Designing a minibinder for a SagB/ThcOx family dehydrogenase

The target is a SagB/ThcOx family dehydrogenase from Elizabethkingia argenteiflava.

Target sequence: MSYEKLSDFLQLFYSITGEETYEVSGIEIKRSIRNIASGGGVYPTEIFIVNQRIHGLPKGVYHYEVIQEKIALVHPMENTDFNQLQYLFMASQHSKSNIDYQGASFFILFTSVLNKHSFKYQDFGILLSLLEVGEFIHSAYLSCSTLDLGGCVFGGILNDEINKFLDLRNPLHYPVVAMAVGNKA

Starting binder sequence: MSKRIRELYNEGIEVVMEYIQYQMSPLETAEDWQQNLNLVQRIISVLEQLIEEMKNSDEDYDDVIAELERYLEVFEEAEEWDEEMKRKH

Backbone model:
């Protein structure tokens, strides 16, 4: 898969579509408008890209920094790292369809800071954060369909080994679900 | 929080977790899209009931209602998309 195709996917999936200006206590504030809504504009969802087969992009884990419109390298990966990650994905599955972990061009990891909404929405913060992850999954499927890409969502990735792999330092920051993305066969 | 609202909140957590953790690999057949559609429809139903109960409550849920109504619109769009994808397969 080309780097341009990845760029087109990210633009459709989750991107800045505009800016709005509003006033709080006499102070003008500018806020980026995203193509995905979040409760209270909090955005507990963080997107990581694991590049396995994108041409022109070093293999590794990237954080999608949507406001800066870039992907930032978290760490590079060697073949042994991919073998370990694919094993962790497989070992976390119980009754799963066959997923071509080796054939995927990249993985999307949908992570959430599950308590980020709680200071505003209290008991409902967790529900709102999970609804948002569902919204991101829907957007990813729409984007795959639009670009004629294959996408496969899989769960069971909430564990300490994957947290370490992503360098997640906040104890309430969890990898909730993943998607394997690639060219259709 | 009333007993009914707490029950709907717990049901909401369960159904959204099921949707998120649902393993469809890949979504290729009409049956795959039908299963995804069923989960989306369950989310819509829980959100509608939760919003209604919150509107009838003595407690002030206005901020939460506003966000639940936004997600309801998102999942209603997802429902339309899943129906179209099912029909195409």
């Amino acid at each position: 898969m080309s780097y341009e195709k990845l760029s087109d996917f990210l633009q459709l999936f989750y991107s800045i579509t505009g800016e709005e200006t509003y006033e709080v206590s006499g102070i003008e504030i500018k806020r980026s408008i995203r193509n995905i809504a979040s409760g209270g504009g909090v955005y507990p969802t963080e997107i990581f890209i694991v590049n396995q087969r994108i041409h022109g992009l070093p293999k590794g884990v990237y954080h999608y920094e949507v406001i800066q419109e870039k992907i930032a390298l978290v760490h590079p990966m060697e073949n042994t790292d991919f073998n370990q990650l694919q094993y962790l994905f497989m070992a976390s599955q119980h009754s799963k369809s066959n997923i071509d972990y080796q054939g995927a061009s990249f993985f999307i990891l949908f992570t959430s800071v599950l308590n980020k909404h709680s200071f505003k929405y209290q008991d409902f913060g967790i529900l709102l954060s999970l609804l948002e992850v569902g919204e991101f999954i829907h957007s990813a499927y729409l984007s795959c369909s639009t670009l004629d890409l294959g996408g496969c969502v899989f769960g069971g990735i909430l564990n300490d080994e994957i947290n370490k792999f992503l360098d997640l330092r906040n104890p309430l920051h969890y990898p909730v679900v993943a998607m394997a993305v690639g060219n259709k066969a | 929080m009333s007993k009914r609202i707490r029950e709907l909140y717990n049901e909401g957590i369960e159904v959204v977790m099921e949707y998120i953790q649902y393993q469809m690999s890949p979504l290729e057949t009409a049956e795959d899209w039908q299963q995804n559609l069923n989960l989306v429809q369950r989310i819509i139903s829980v959100l509608e009931q939760l919003i209604e109960e919150m509107k009838n409550s003595d407690e002030d849920y206005d901020d939460v209602i506003a966000e639940l109504e936004r997600y309801l619109e998102v999942f209603e769009e997802a429902e339309e998309w899943d129906e179209e994808m099912k029909r195409k397969h």

Every structure here is a prediction, and every binding outcome is inferred from those structures rather than measured.

1. What do I13V and I20M do in the binder's first helix? Result: The predicted stability of the complex is about the same. V13 still meets target L127 but no longer reaches I126 or L130, while M20 keeps target L130, V133 and V177 and gives up I137. This greasy patch seems to tolerate some exchange of hydrophobic side chains. The starting design remains the parent sequence.

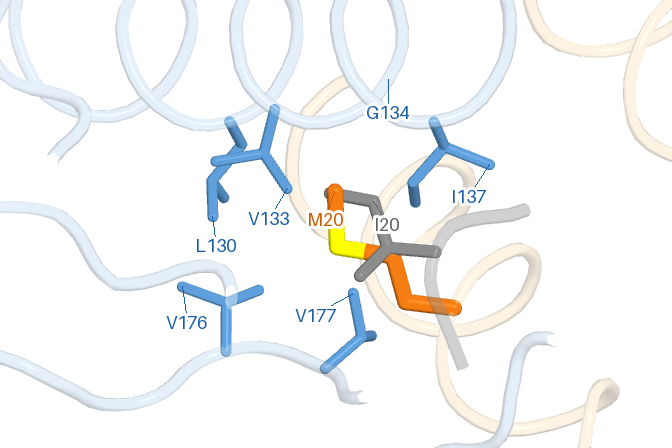
Binder I20M near target L130, V133, I137 and V177, with the old side chain gray, the new one orange and target residues blue. Throughout, dashed lines are the polar contacts of just the one model drawn; a bond that most other predictions lack is treated as absent in the text.

2. How do Y19S in helix 1 and E67W in helix 3 fare? Result: They are predicted to destabilize the complex greatly, and are discarded. S19 loses the tyrosine's contact with target G134. W67 still hydrogen-bonds to target Y121, but lacks the glutamate's bond to the G40 backbone and its contact with L128. Either loss could be responsible.

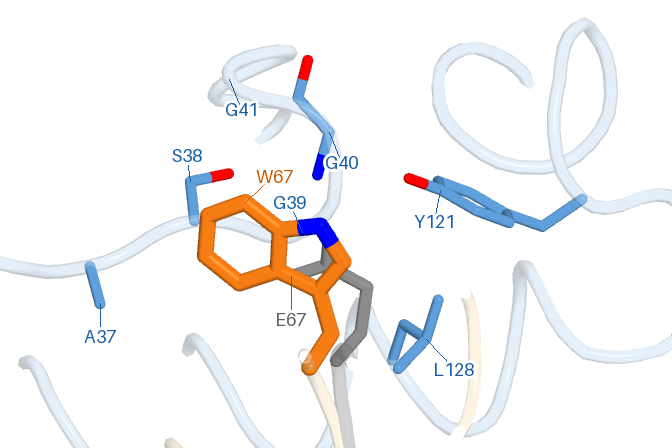
Binder E67W beside target G39, G40, Y121 and L128.

3. What if L27Q, in the loop after helix 1, joins A78N in helix 3? Result: Predicted stability hardly moves, and the parent sequence stays. Q27 lets go of target Y141, while N78 adds a hydrogen bond to target H138. Binder Q23 and M24 also gain contacts, so gains and losses may cancel.

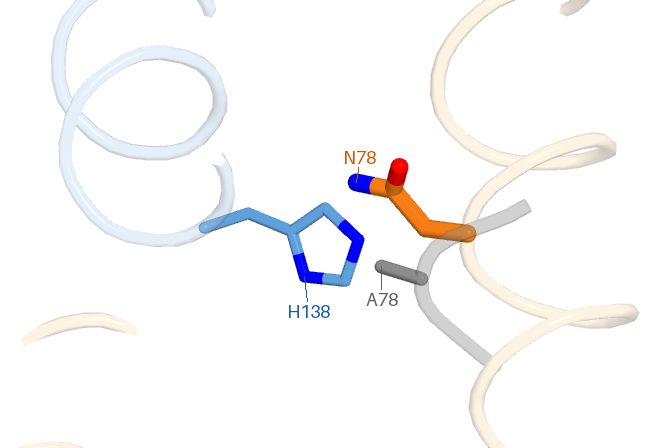
Binder A78N next to target H138.

4. Do Y9F and I20H, both in helix 1, change anything? Result: This mutant is predicted to destabilize the complex and is set aside. Without a hydroxyl, F9 keeps its neighbors but cannot hydrogen-bond to the backbone of target D123. H20 bonds to the target L130 backbone, yet puts a polar ring against V133, V176 and V177, which may suit it less well than isoleucine or methionine.

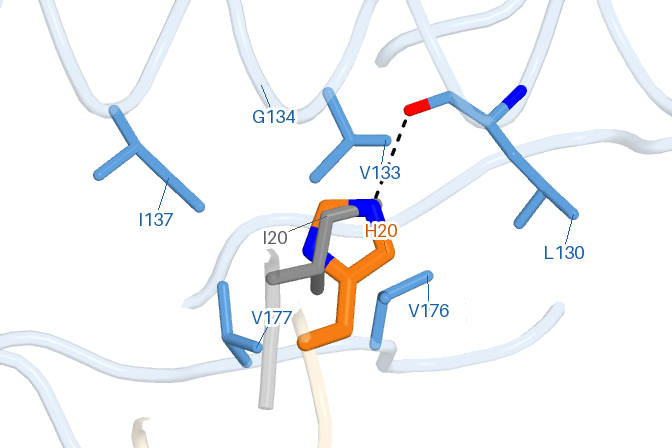
Binder I20H among target L130, V133, V176 and V177.

5. What follows from L27A in the loop and F75S in helix 3? Result: A less stable complex is predicted, so neither is kept. A27 falls short of target Y141, and S75 loses the phenyl ring's contacts with target L131 and G134. Since mutant 3 lost the same Y141 contact at no net cost, F75S is the likelier cause.

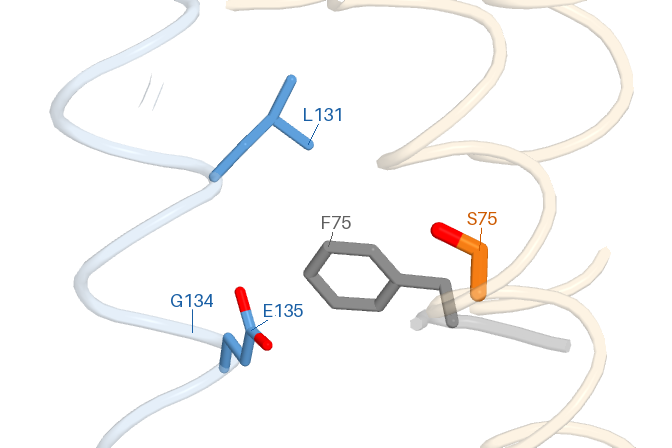
Binder F75S facing target L131, G134 and E135.

6. How does the binder respond to Q23N in helix 1 and W81F in helix 3? Result: The pair is predicted to stabilize the complex and enters the parent sequence. N23 trades contacts with target F154 and G155 for I137. F81 retains target H138 and L142 and adds Y141 and S145, suggesting that the smaller ring settles better against this helix. Binder M24 and W33 gain contacts too, so the credit cannot be assigned to one mutation.

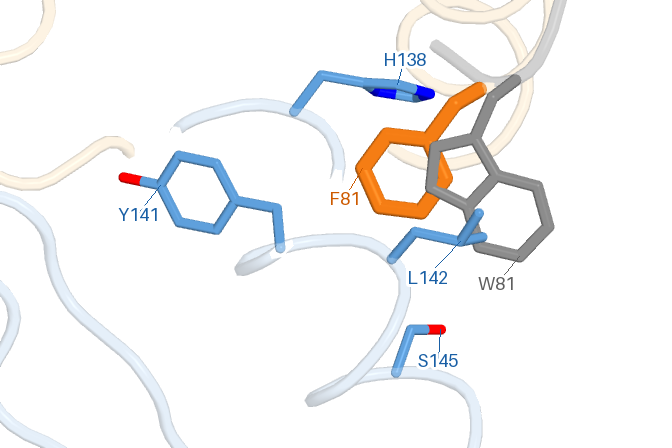
Binder W81F against target H138, Y141, L142 and S145.

7. What about two valines in helix 3, D63V and F75V? Result: Strong destabilization of the complex is predicted, and both are dropped. V63 sits more closely against target Y121 than the aspartate did, but V75, like serine earlier, loses target L131 and G134. Position 75 appears to need reach as well as hydrophobicity.

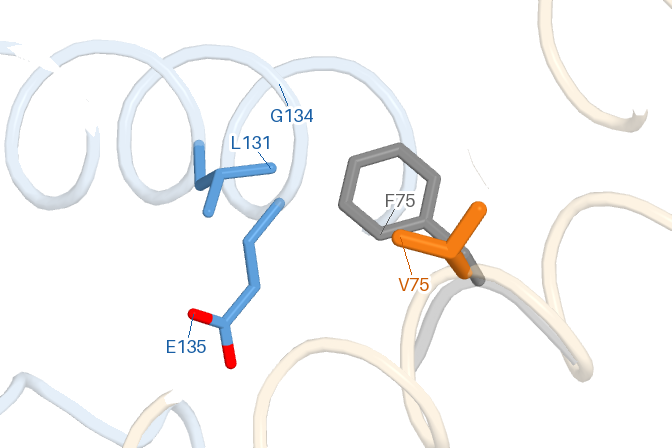
Binder F75V opposite target L131, G134 and E135.

8. Where do E28Q in the loop and A78V in helix 3 lead? Result: They are predicted to destabilize the complex, leaving the parent sequence in place. E28 hydrogen-bonded to the backbone of target N98, whereas Q28 holds no lasting contact. V78 touches target H138 as alanine did, though its branched side chain is generally less favorable in a helix.

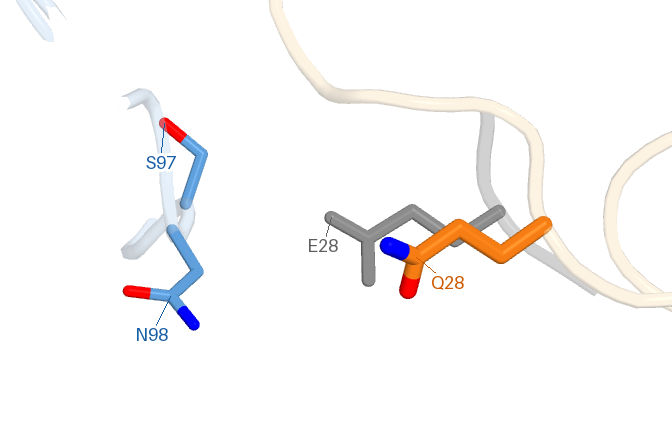
Binder E28Q near target S97 and N98.

9. What is the effect of L47V in helix 2 with A78E in helix 3? Result: The mutant is predicted to destabilize the complex and goes no further. The shorter V47 no longer reaches target L131. E78 lies against target H138 without the hydrogen bond that asparagine made, so it may bring charge with little in return.

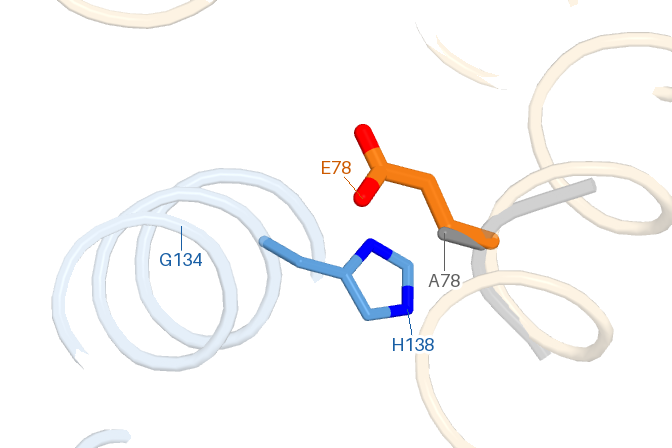
Binder A78E beside target G134 and H138.

10. What happens with S25G and P26S, neighbors in the loop after helix 1? Result: Together they are predicted to stabilize the complex, and both are carried forward. Local contacts do not explain this: G25 only grazes target I99, C152 and V153, and S26 largely gives up the proline's hold on I99 and C152. A more flexible loop may let helix 1 settle, as binder I5 and I20 regain target F124 and V177.

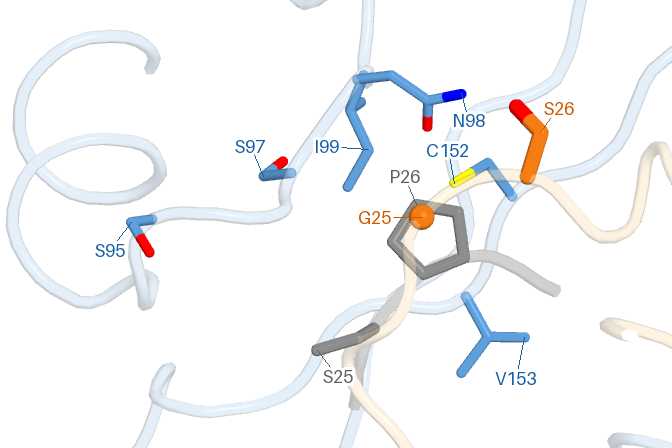
Binder S25G and P26S near target N98, I99, C152 and V153.

11. And N23S with G25Q, where helix 1 meets that loop? Result: The prediction is that they destabilize the complex, so the parent sequence stands. N23, which by now hydrogen-bonds to target Q93, becomes a serine that merely brushes V153. Q25 makes only glancing contacts and may restrict backbone shapes that glycine allows.

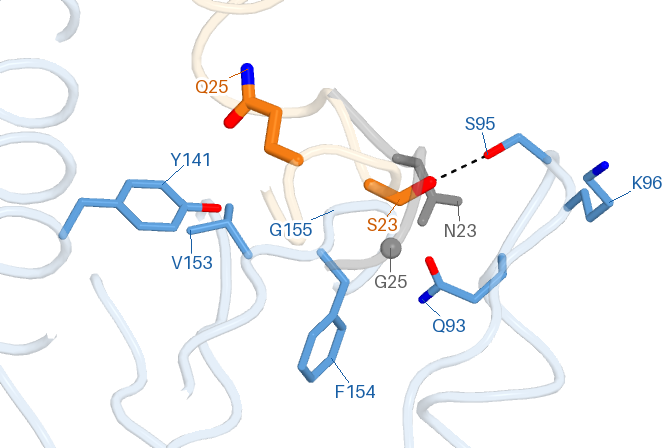
Binder N23S and G25Q near target Q93, Y141, V153 and F154.

12. How do I43W in helix 2 and E77T in helix 3 turn out? Result: They are predicted to destabilize the complex sharply and are not retained. W43 reaches target G134, while T77 loses faint contacts with target H138 and L142. Binder I5, I13 and V16 lose target F124, L130 and L131 respectively, suggesting that the bulky indole pushes helix 1 out of position.

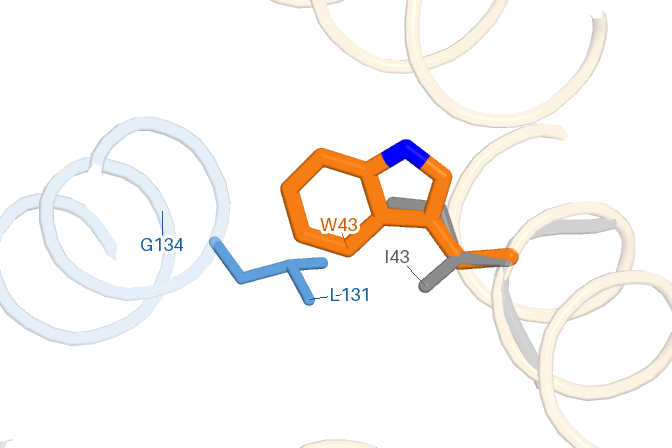
Binder I43W by target L131 and G134.

13. What comes of S26P, restoring the loop's proline, plus Y71A in helix 3? Result: This mutant is predicted to stabilize the complex and becomes the parent sequence. P26 rests against target N98 and C152. A71 keeps target L131 but gives up L128 and E132, while binder F75 gains target E135. Removing the tyrosine may let helix 3 sit closer, although the proline could also account for the gain.

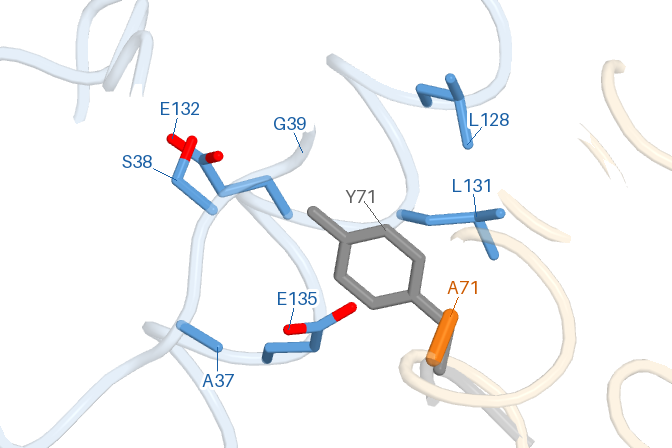
Binder Y71A near target L128, L131, E132 and E135.

14. What do L47W in helix 2 and A71M in helix 3 bring? Result: A large destabilization of the complex is predicted, and neither is adopted. W47 touches target L131 as leucine did, and M71 reaches both L131 and L128. Lost contacts do not explain the outcome, but two larger side chains may crowd the space around L131.

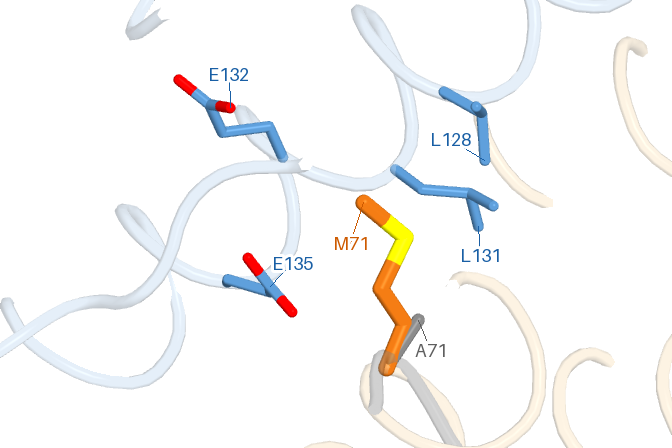
Binder A71M alongside target L128 and L131.

15. How do two isoleucines, M17I in helix 1 and V64I in helix 3, compare? Result: The complex is predicted to be about as stable as before, and the parent sequence is unchanged. I17 keeps target L130, and I64 adds target Y121 to F124. Binder R6 also forms a salt bridge with target D123, but these extra contacts bring no clear benefit.

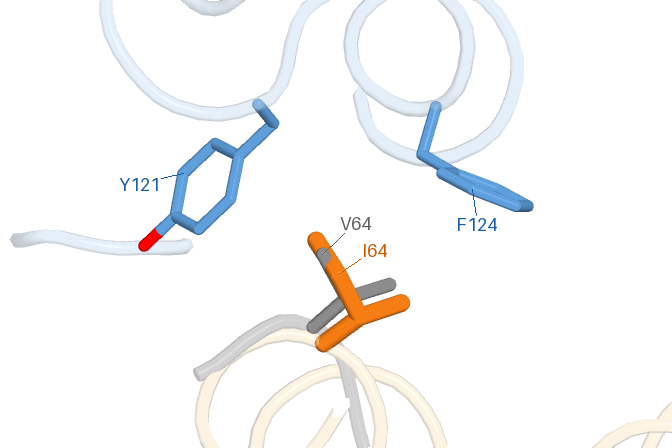
Binder V64I next to target Y121 and F124.

16. What results from G12Q in helix 1 and E67I in helix 3? Result: The two are predicted to destabilize the complex and are left out. Q12 makes fuller contact with target L127. I67 keeps the glutamate's neighbors, target G39, Y121 and L128, but cannot hydrogen-bond to G40 or Y121. As with tryptophan, losing the G40 backbone bond is a plausible cost.

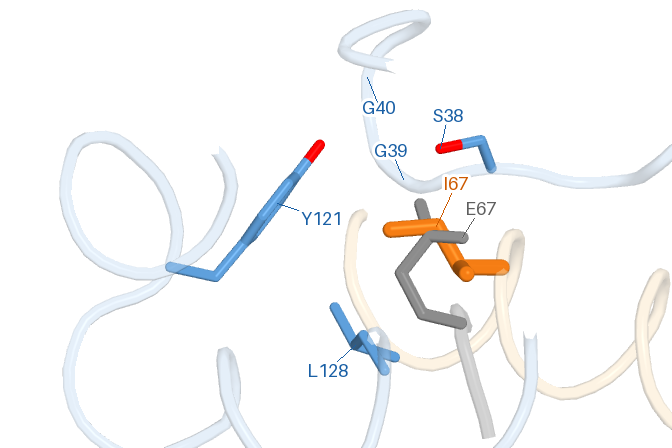
Binder E67I among target G39, G40, Y121 and L128.

The best design is mutant 13, which carries Q23N, S25G, Y71A and W81F. It is predicted to form a far more stable complex than the starting design, and its interface is modelled with confidence.

Final binder sequence: MSKRIRELYNEGIEVVMEYIQYNMGPLETAEDWQQNLNLVQRIISVLEQLIEEMKNSDEDYDDVIAELERALEVFEEAEEFDEEMKRKH

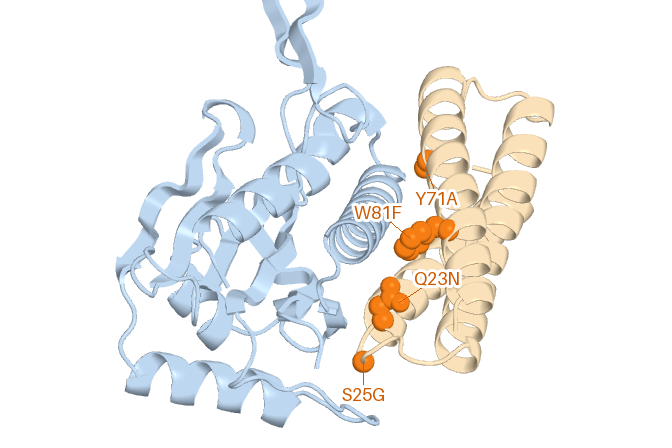
The final complex, with the target pale blue, the binder pale orange and side chains that differ from the start as orange spheres.

What does this target want from a binder? The predictions favor hydrophobic cover along the target's helical surface from F124 to L142. Binder I5, M54, Y61 and V64 gather around target F124, while binder I13, V16, M17 and I20 cover the stretch from I126 to I137. They also favor leucine at binder position 47 against target L131, and phenylalanines at 75, against L131 and G134, and at 81, against H138, Y141 and L142.

At the edge of this patch, the predictions favor side chains that hydrogen-bond to the target backbone: binder Y9 to target D123, and binder E67 to target G40 as well as to Y121. Small residues appear to suit binder positions 25, 71 and 78, with asparagine at 23, proline at 26 and glutamate at 28.

The predictions argue against shrinking F75, replacing E67 with a hydrophobic residue, placing histidine at 20, or putting tryptophan at 43 or 47. Because every mutant changes two residues, these preferences are inferences, best supported where different substitutions agree, as at 47, 67 and 75.